# A minibinder against the protein component of ribonuclease P

The surface covered by the binder comprised a helix, the face of the adjoining strands and a lysine-rich loop. It belonged to the ribonuclease P protein component from Thermodesulfobacteriota, and the binder was a 93-residue miniprotein. All structures here were modelled, and every effect on binding came from a computed assessment of the interface rather than from experiment.

Target sequence: MSFAVSLSFPKELKIRTNSEYEEIFGKSKRLSTDHFNILFAPNSLGYPRVGLVVGKKAVPGAVERNRVKRVLREVFRLNKSLFGSMDVVFVAKKGSEKLDYSLARKEIEEIVRSKLS

Starting binder sequence: DEEAERRFRIAKELLKQAREMLKFVREQGAPKELIKQAKHVTNALDAAVFIPEENGPVEADGGFPWKEYFYIVVDRFEKLAEDFDKFVEELEQ

Modelled complex:
């Protein structure tokens, strides 16, 4: 993998290890929206990190799964201030492939603001 | 796959037990660290159950293979069970 591909979505913004996922899930409660489960845990990094879970049972088509991942990455990337110093895991539900960026952002922002305000 | 199905059945059983342990330690006013440990294990097992229920076998973007996650959580559960048993023994003395 080239160095340039590594920097297109900085590695430090990704949740990377199974131990990190275990710590995050252990510390968090699950927030649920119509199309996503969202898990948060505070981190000490001063910036947010993200994990994405988009499986075949929730979104059967591979093209649609890649699009859901792309939409969620954009919501995270363009709204980092919403997430603060938190590790965030988005887990897709059935129907999430129907959302564009604007609808996904609205749904996610509403639940996140209700828990952080 | 039979092994994945077995692991999933185990995760569901362990989640049930973790919930029972958490309820018990809260009701008995256990040390804060034991309650925190039980809550942590319960939450981690909840993810081990709901994610494959909703998503099936998952490749997490960024390297979340469910099988490896499962074994990490099982190890945490075993440690919780040891500490829980010690707490129960102390109550019975």
């Amino acid at each position: 993998m080239s160095f340039a591909v590594s920097l297109s979505f900085p590695k430090e913004l990704k949740i990377r290890t199974n131990s990190e996922y275990e710590e995050i899930f252990g510390k968090s409660k699950r927030l649920s929206t119509d199309h996503f489960n969202i898990l948060f845990a505070p981190n000490s990094l001063g910036y947010p990190r993200v994990g994405l879970v988009v499986g075949k049972k929730a979104v059967p088509g591979a093209v649609e799964r890649n699009r859901v991942k792309r939409v969620l990455r954009e919501v995270f990337r363009l709204n980092k201030s919403l997430f603060g110093s938190m590790d965030v895991v988005f887990v897709a539900k059935k129907g999430s492939e129907k959302l564009d960026y604007s609808l996904a952002r609205k749904e996610i922002e509403e639940i996140v603001r209700s828990k952080l305000s | 796959d039979e092994e994945a199905e077995r692991r999933f059945r185990i995760a569901k059983e362990l989640l049930k037990q973790a919930r029972e342990m958490l309820k018990f330690v809260r009701e008995q006013g256990a040390p804060k660290e034991l309650i925190k440990q039980a809550k942590h294990v319960t939450n981690a097992l909840d993810a081990a159950v709901f994610i494959p229920e909703e998503n099936g076998p998952v490749e997490a973007d960024g390297g979340f293979p469910w099988k490896e996650y499962f074994y990490i959580v099982v190890d945490r559960f075993e440690k919780l069970a040891e500490d829980f048993d010690k707490f129960v023994e102390e109550l019975e003395q």

In the starting model, the binder's second helix ran from Glu22, Phe25 and Gly26 of the target helix, across strand residues Arg30, Asn37, Leu39 and Val91, to the target loop spanning Gly55 to Ala58. The binder's third helix and the loop before it lay against target residues Asn18 to Phe25. In each round, mutations were made in the current lead, the best design so far, and were carried forward only if the variant came out ahead. Mutated residues always belong to the binder.

Round 1. Gly63 to Asp scored level with the starting design. Neither residue at this loop position held a steady contact with the target, so the added carboxylate had no evident partner. Binder Asn55 picked up packing against target Val53, without apparent benefit.

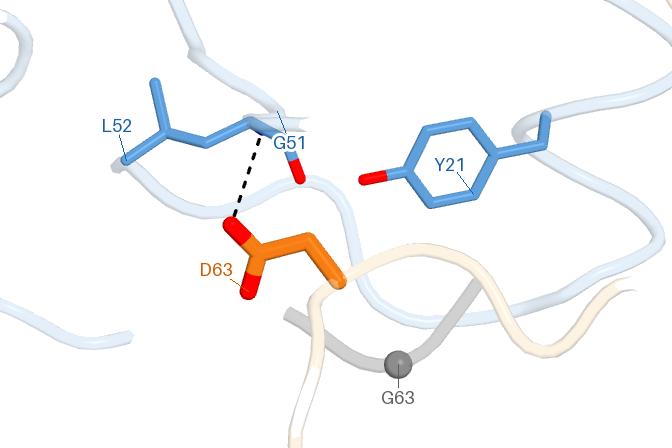
Gly63 to Asp near target Tyr21, Gly51 and Leu52, with the old binder laid onto the new pose; the old side chain is gray, the new one orange and target residues blue. Each close-up shows one of several predicted models, with close polar atoms joined by dashes; only those that persist from model to model count as bonds in the text.

Round 2. His40 to Gln, Glu54 to Gln and Asn55 to Trp together came out far behind in the prediction. No reliable pose emerged, so new contacts could not be read. Previously, His40 had hydrogen-bonded to target Glu22, Glu54 to target Asn37, and Asn55 to the backbone of target Gly55 and Ala92. An indole would be hard to fit in place of that small amide, but the three mutations could not be judged separately.

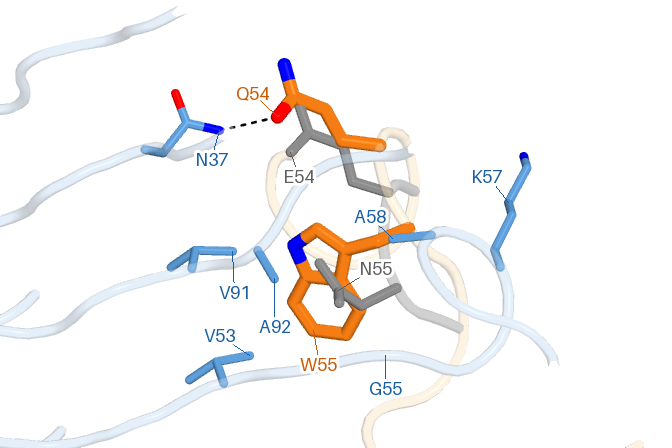
Asn55 to Trp and Glu54 to Gln, with target Asn37, Gly55, Lys57, Ala58 and Ala92.

Round 3. Ala44 to Ser scored above the current lead and replaced it. The alanine, in the second helix, had simply rested against target Glu22. Serine kept that packing and added hydrogen bonds to the Glu22 side chain and the backbone of Glu22 and Gly26. A hydroxyl probably suited this spot because it reached nearby polar groups with little extra bulk.

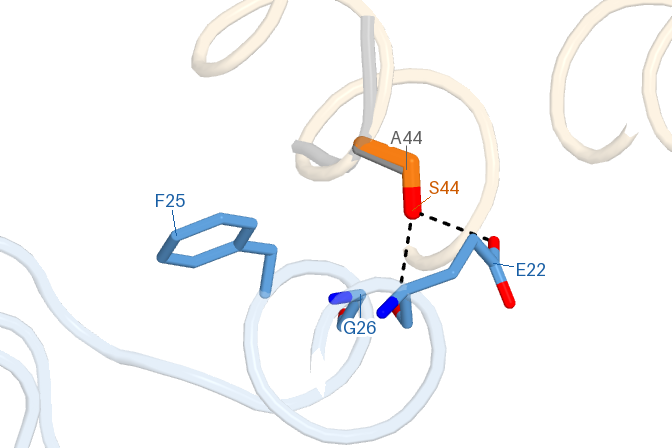
Ala44 to Ser, with target Glu22, Phe25 and Gly26.

Round 4. Gly63 to Asp, now made alongside Ser44, left the prediction essentially unchanged. The glycine had only grazed target Leu52, and the aspartate again found no lasting partner. The mutation was not kept.

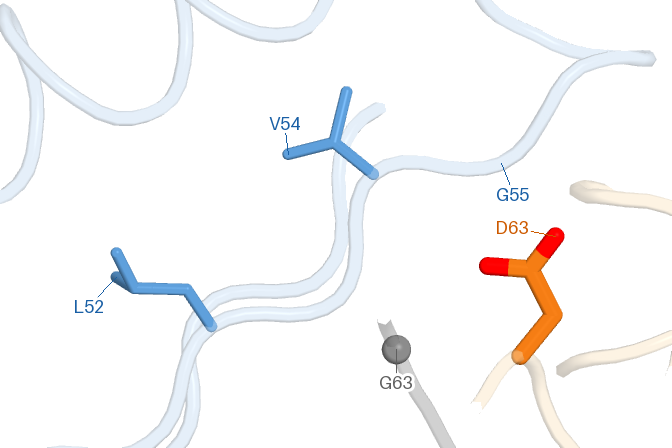
Gly63 to Asp, with target Leu52, Val54 and Gly55.

Round 5. With Ile51 to Val, the design fell behind the current lead. Isoleucine had reached from the second helix to target Phe25 and Val91, whereas valine, one carbon smaller, merely brushed target Val53. It was probably too short to cover this hydrophobic patch.

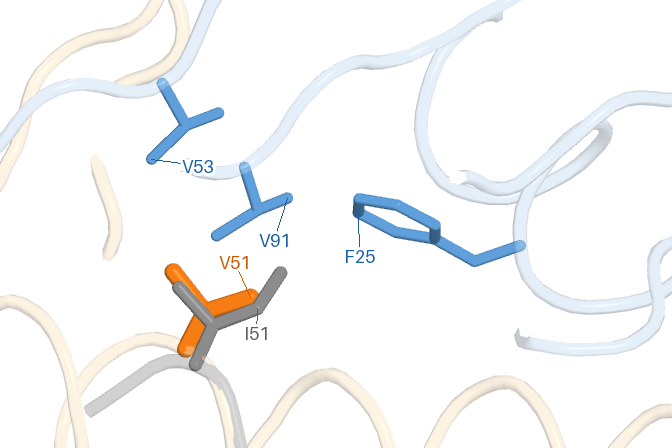
Ile51 to Val, with target Phe25, Val53 and Val91.

Round 6. Glu54 to Ile, Gly62 to Trp and Val73 to Phe scored far below the current lead. Ile54 gave up the hydrogen bond to target Asn37, while packing on Val91 and bonding through its backbone to Ala58. Trp62, replacing a loop glycine that scarcely met the target, spread over target Lys14, Val50, Gly51, Leu52 and Arg73. Phe73 made no steady contact. Meanwhile, binder Ser44 lost its bonds to the target backbone, suggesting that the added bulk had disturbed the fit elsewhere.

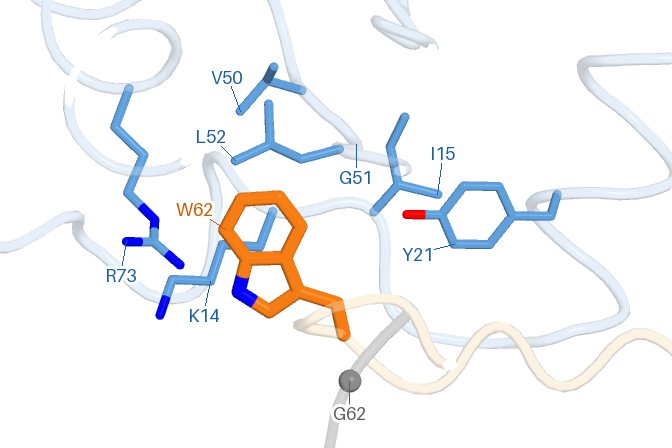
Gly62 to Trp among target Lys14, Val50, Gly51, Leu52 and Arg73, with the old binder laid onto the new pose.

Round 7. Ala47 to Ser came out behind in the prediction. Both residues packed from the second helix onto target Phe25, but the hydroxyl gained no hydrogen bond to the target. Unlike Ser44, it faced an aromatic surface, where burying a polar group was probably costly. A new salt bridge between binder Asp61 and target Arg65 did not compensate.

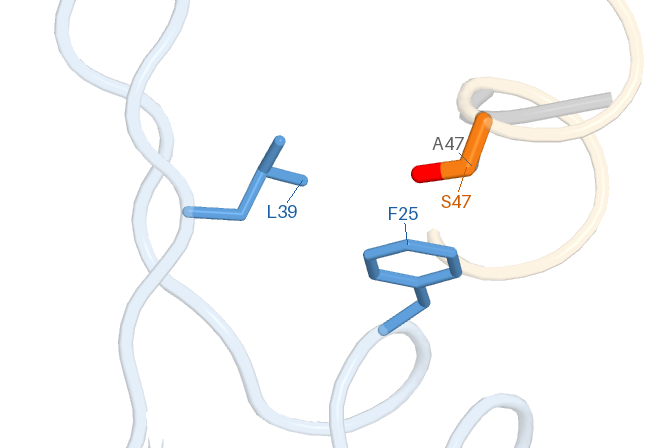
Ala47 to Ser, with target Phe25 and Leu39.

Round 8. Ile51 to Met put the design far below the current lead. Methionine kept the packing on target Phe25 and Val91 and added Val53, so the contacts did not explain the result. Taken with the valine variant, it suggested a need for both the reach and the branched shape of isoleucine.

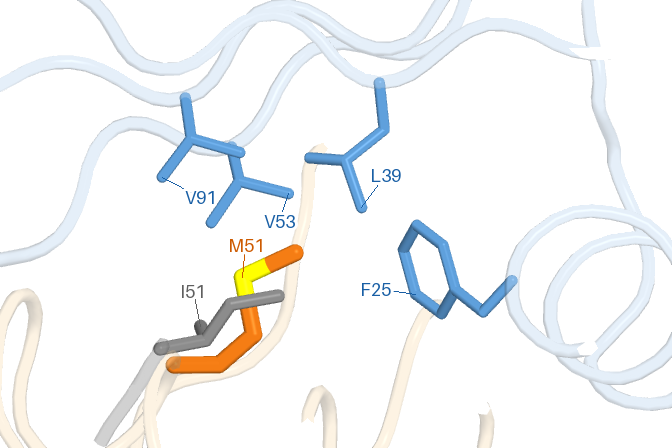
Ile51 to Met, with target Phe25, Leu39, Val53 and Val91.

Round 9. Gly56 to Gln finished far behind in the prediction. This glycine, just beyond the second helix, had lain lightly against target Lys57. Glutamine packed on target Gly55, but neighbouring binder Asn55 lost its backbone hydrogen bond with target Lys56. Glycine can adopt backbone angles unfavorable to other residues, and the turn may have needed them to align the two chains.

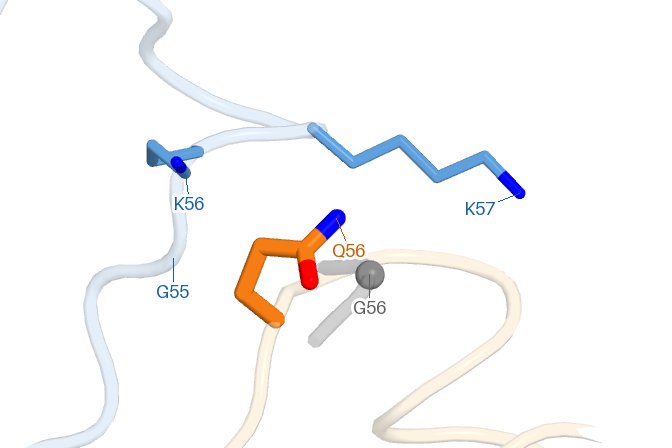
Binder Gly56 to Gln, with target Gly55, Lys56 and Lys57.

Round 10. Thr42 to Val, Ser44 to Ala and Glu68 to Lys together scored below the current lead. Position 42 stayed clear of the target. Ala44 lost the serine's hydrogen bonds to target Glu22 and Gly26, and Lys68, in the third helix, still packed on target Asn18 but no longer bonded to it. Round 3 implicated the loss of serine, while the share of the other mutations remained unknown.

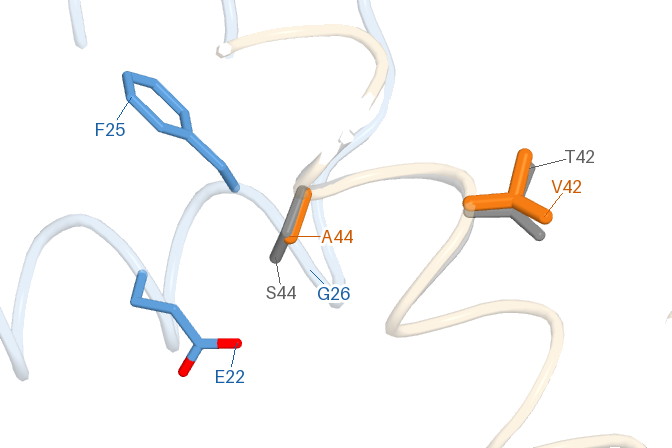
Ser44 to Ala and Thr42 to Val, with target Glu22, Phe25 and Gly26.

Round 11. Glu54 to Ser scored on a par with the current lead and was not adopted. The hydrogen bond to target Asn37 disappeared, leaving only glancing contact with Lys57, Ala58 and Val91. That bond evidently added little, perhaps because water could satisfy the same groups.

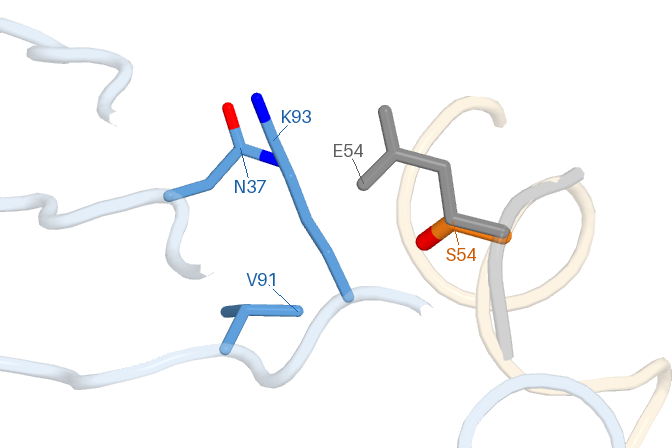
Glu54 to Ser, with target Asn37, Val91 and Lys93.

Round 12. Phe50 to Val came out far behind. From the second helix, the phenyl ring had lain across target Arg30, Asn37, Leu39 and Val91, while valine reached only Arg30. Hydrophobic character alone was apparently insufficient, and this strand surface seemed to call for a broad side chain.

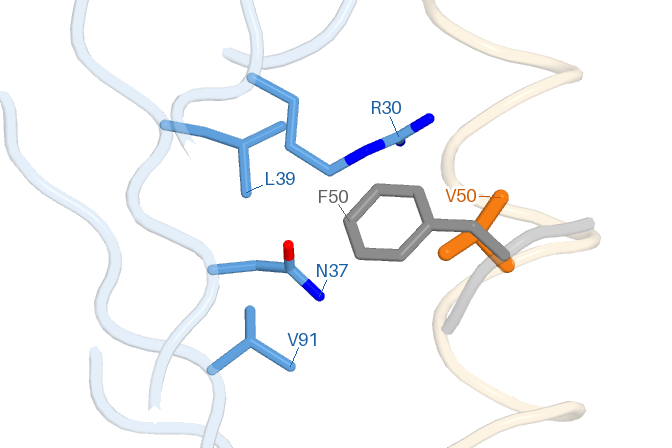
Phe50 to Val, with target Arg30, Asn37, Leu39 and Val91.

Round 13. After Asp46 to Ser, the design scored below the current lead. The aspartate, a helical turn from Phe50, had formed a salt bridge with target Arg30; serine made no steady contact. Binder Glu54 paired with Arg30 instead, and Phe50 slipped off target Val91. The original bridge may therefore have helped seat the ring as well as matching the arginine's charge.

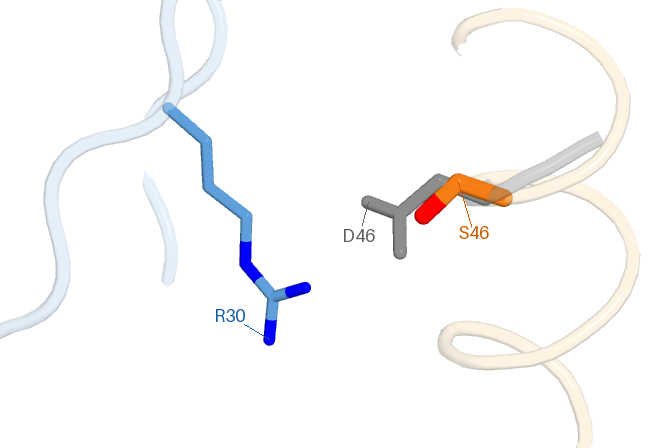
Asp46 to Ser, with target Arg30.

Round 14. Asn43 to Tyr, Asp46 to Thr and Glu68 to Asp landed far behind in the prediction. Tyr43 exchanged a hydrogen bond to the backbone of target Gly26 for packing along Gly26, Ser28 and Lys29. Thr46 lost the Arg30 salt bridge, and the shorter Asp68 hardly reached target Asn18. Binder Phe50 also left target Leu39 and Val91. This echoed round 13, although position 46 could not be held solely responsible.

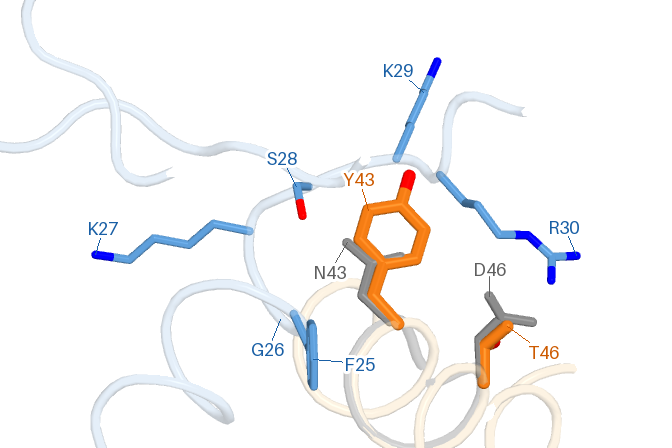
Asn43 to Tyr and Asp46 to Thr, with target Gly26, Ser28, Lys29 and Arg30.

Round 15. Ala60 to Asp, Gly63 to Asp and Pro65 to Asn came out ahead, and all three entered the current lead. Within this binder loop, position 60 remained away from the target, while Asp63 now packed against target Arg16. Asn65 replaced the proline's packing on target Asn18 with a hydrogen bond from its own backbone. Binder Ile51 lost contact with target Val91. Removing proline frees a backbone NH and may have let the loop resettle, with its added negative charge suiting a basic target. Asp63 alone had made no difference, however, and neither of the other mutations was tested singly.

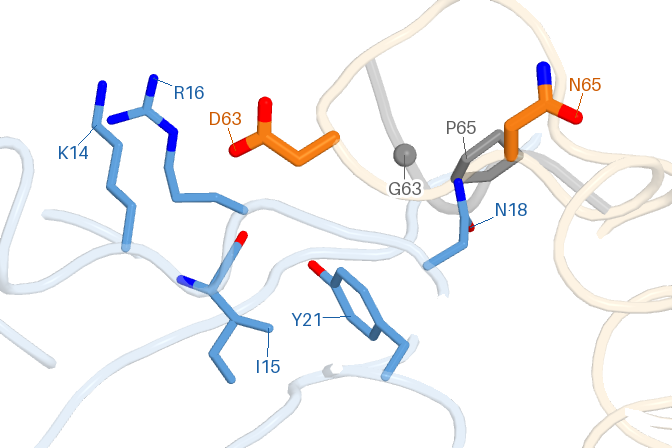
Gly63 to Asp and Pro65 to Asn near target Arg16, Asn18 and Tyr21, with the old binder laid onto the new pose.

Round 16. Leu80 to Phe scored about the same as the current lead, which was retained. This third-helix position had no steady target contact with either residue, so the larger ring added nothing to the interface.

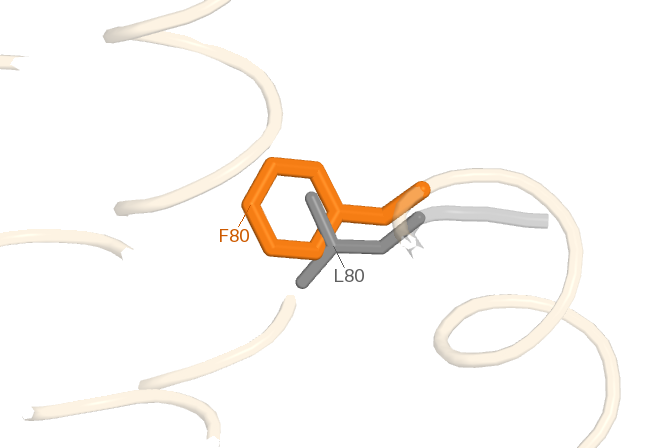
Leu80 to Phe, with no target residue close enough to be drawn.

Round 17. Asn55 to Asp dropped the design far below the current lead. At the end of the second helix, asparagine had hydrogen-bonded to the backbone of target Gly55 and Ala92 and paired its own backbone with Lys56 and Lys57. Aspartate kept some packing and bonded only to the Lys57 backbone. Binder Glu53 and Glu54 also lost their hydrogen bonds to the target. An amide can donate to backbone carbonyls and a carboxylate cannot, which probably explained why the network unravelled despite the nearby lysines.

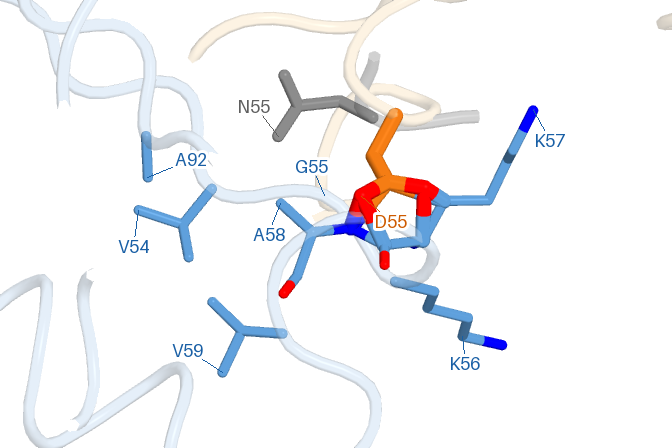
Asn55 to Asp, with target Gly55, Lys56, Lys57, Ala58 and Ala92.

Round 18. Phe50 to Ser, Asn65 to Val and Arg76 to His scored far below the current lead. The complex could not be modelled with confidence. The mutations removed both the ring covering the target strands and the third-helix arginine that had formed salt bridges with target Glu22 and Glu23. Round 12 made the loss of Phe50 a likely contributor, though not necessarily the only one.

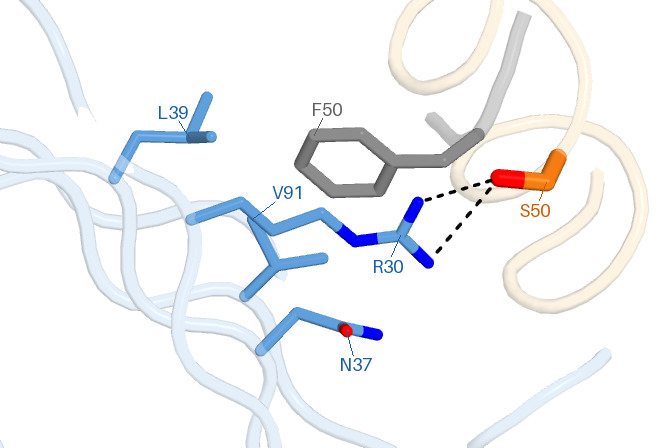
Phe50 to Ser, with target Arg30, Asn37, Leu39 and Val91.

Round 19. Ala47 to Leu, Glu53 to Gln and Phe64 to Tyr came out far behind in the prediction. Gln53 preserved the backbone bond to target Lys57, and Tyr64 the packing on target Tyr21, Phe25 and Val53. Leu47 stayed on Phe25 and extended to Leu39, while binder Phe50 lost Leu39 and Val91 and Ser44 lost its bond to the Glu22 backbone. Leucine may have crowded its neighbours, but its effect was not isolated.

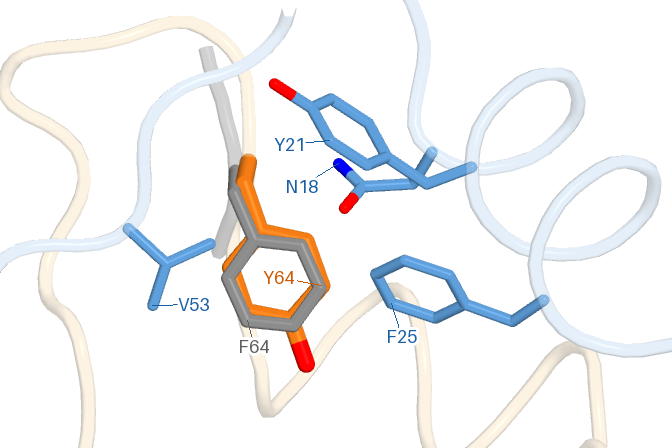
Phe64 to Tyr, with target Asn18, Tyr21, Phe25 and Val53.

The best design overall was that of round 15, carrying Ala44 to Ser, Ala60 to Asp, Gly63 to Asp and Pro65 to Asn. It scored far above the starting binder, and its interface was predicted with confidence.

Final binder sequence: DEEAERRFRIAKELLKQAREMLKFVREQGAPKELIKQAKHVTNSLDAAVFIPEENGPVEDDGDFNWKEYFYIVVDRFEKLAEDFDKFVEELEQ

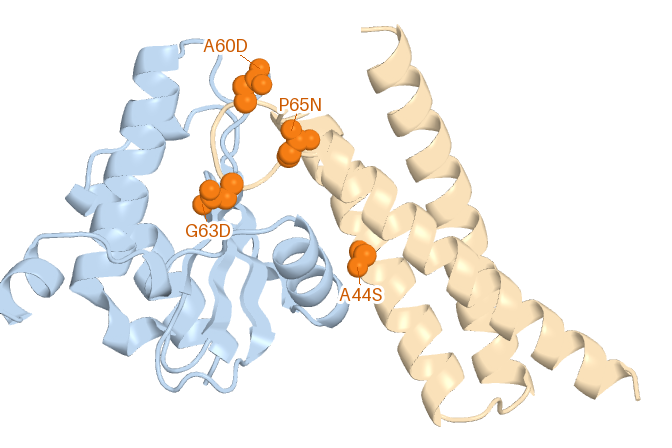
The whole final complex, with the target pale blue, the binder pale orange and the side chains that differ from the start shown as orange spheres.

Against this target, the predictions favored a closely fitted hydrophobic centre: a broad ring at binder position 50 over target Leu39 and Val91, with isoleucine at 51 and alanine at 47 against target Phe25. Around it they favored specific polar partners: a small hydroxyl at 44 for target Glu22 and Gly26, a carboxylate at 46 for target Arg30, and an amide at 55, followed by glycine, for the backbone of the lysine-rich loop. The binder loop did best with Asp60, Asp63 and Asn65 taken together. Binder His40, Asn43, Phe64, Glu68, Tyr69, Ile72 and Arg76 completed the modelled interface along the target helix, though none was tested alone.

The predictions argued against shrinking Phe50, shortening or unbranching Ile51, placing a hydroxyl at 47, removing the charge at 46, introducing one at 55 or adding a side chain at 56. Position 54 tolerated serine and position 80 phenylalanine, without gain. Extra packing did not by itself improve predicted binding, and it often came with the loss of contacts elsewhere.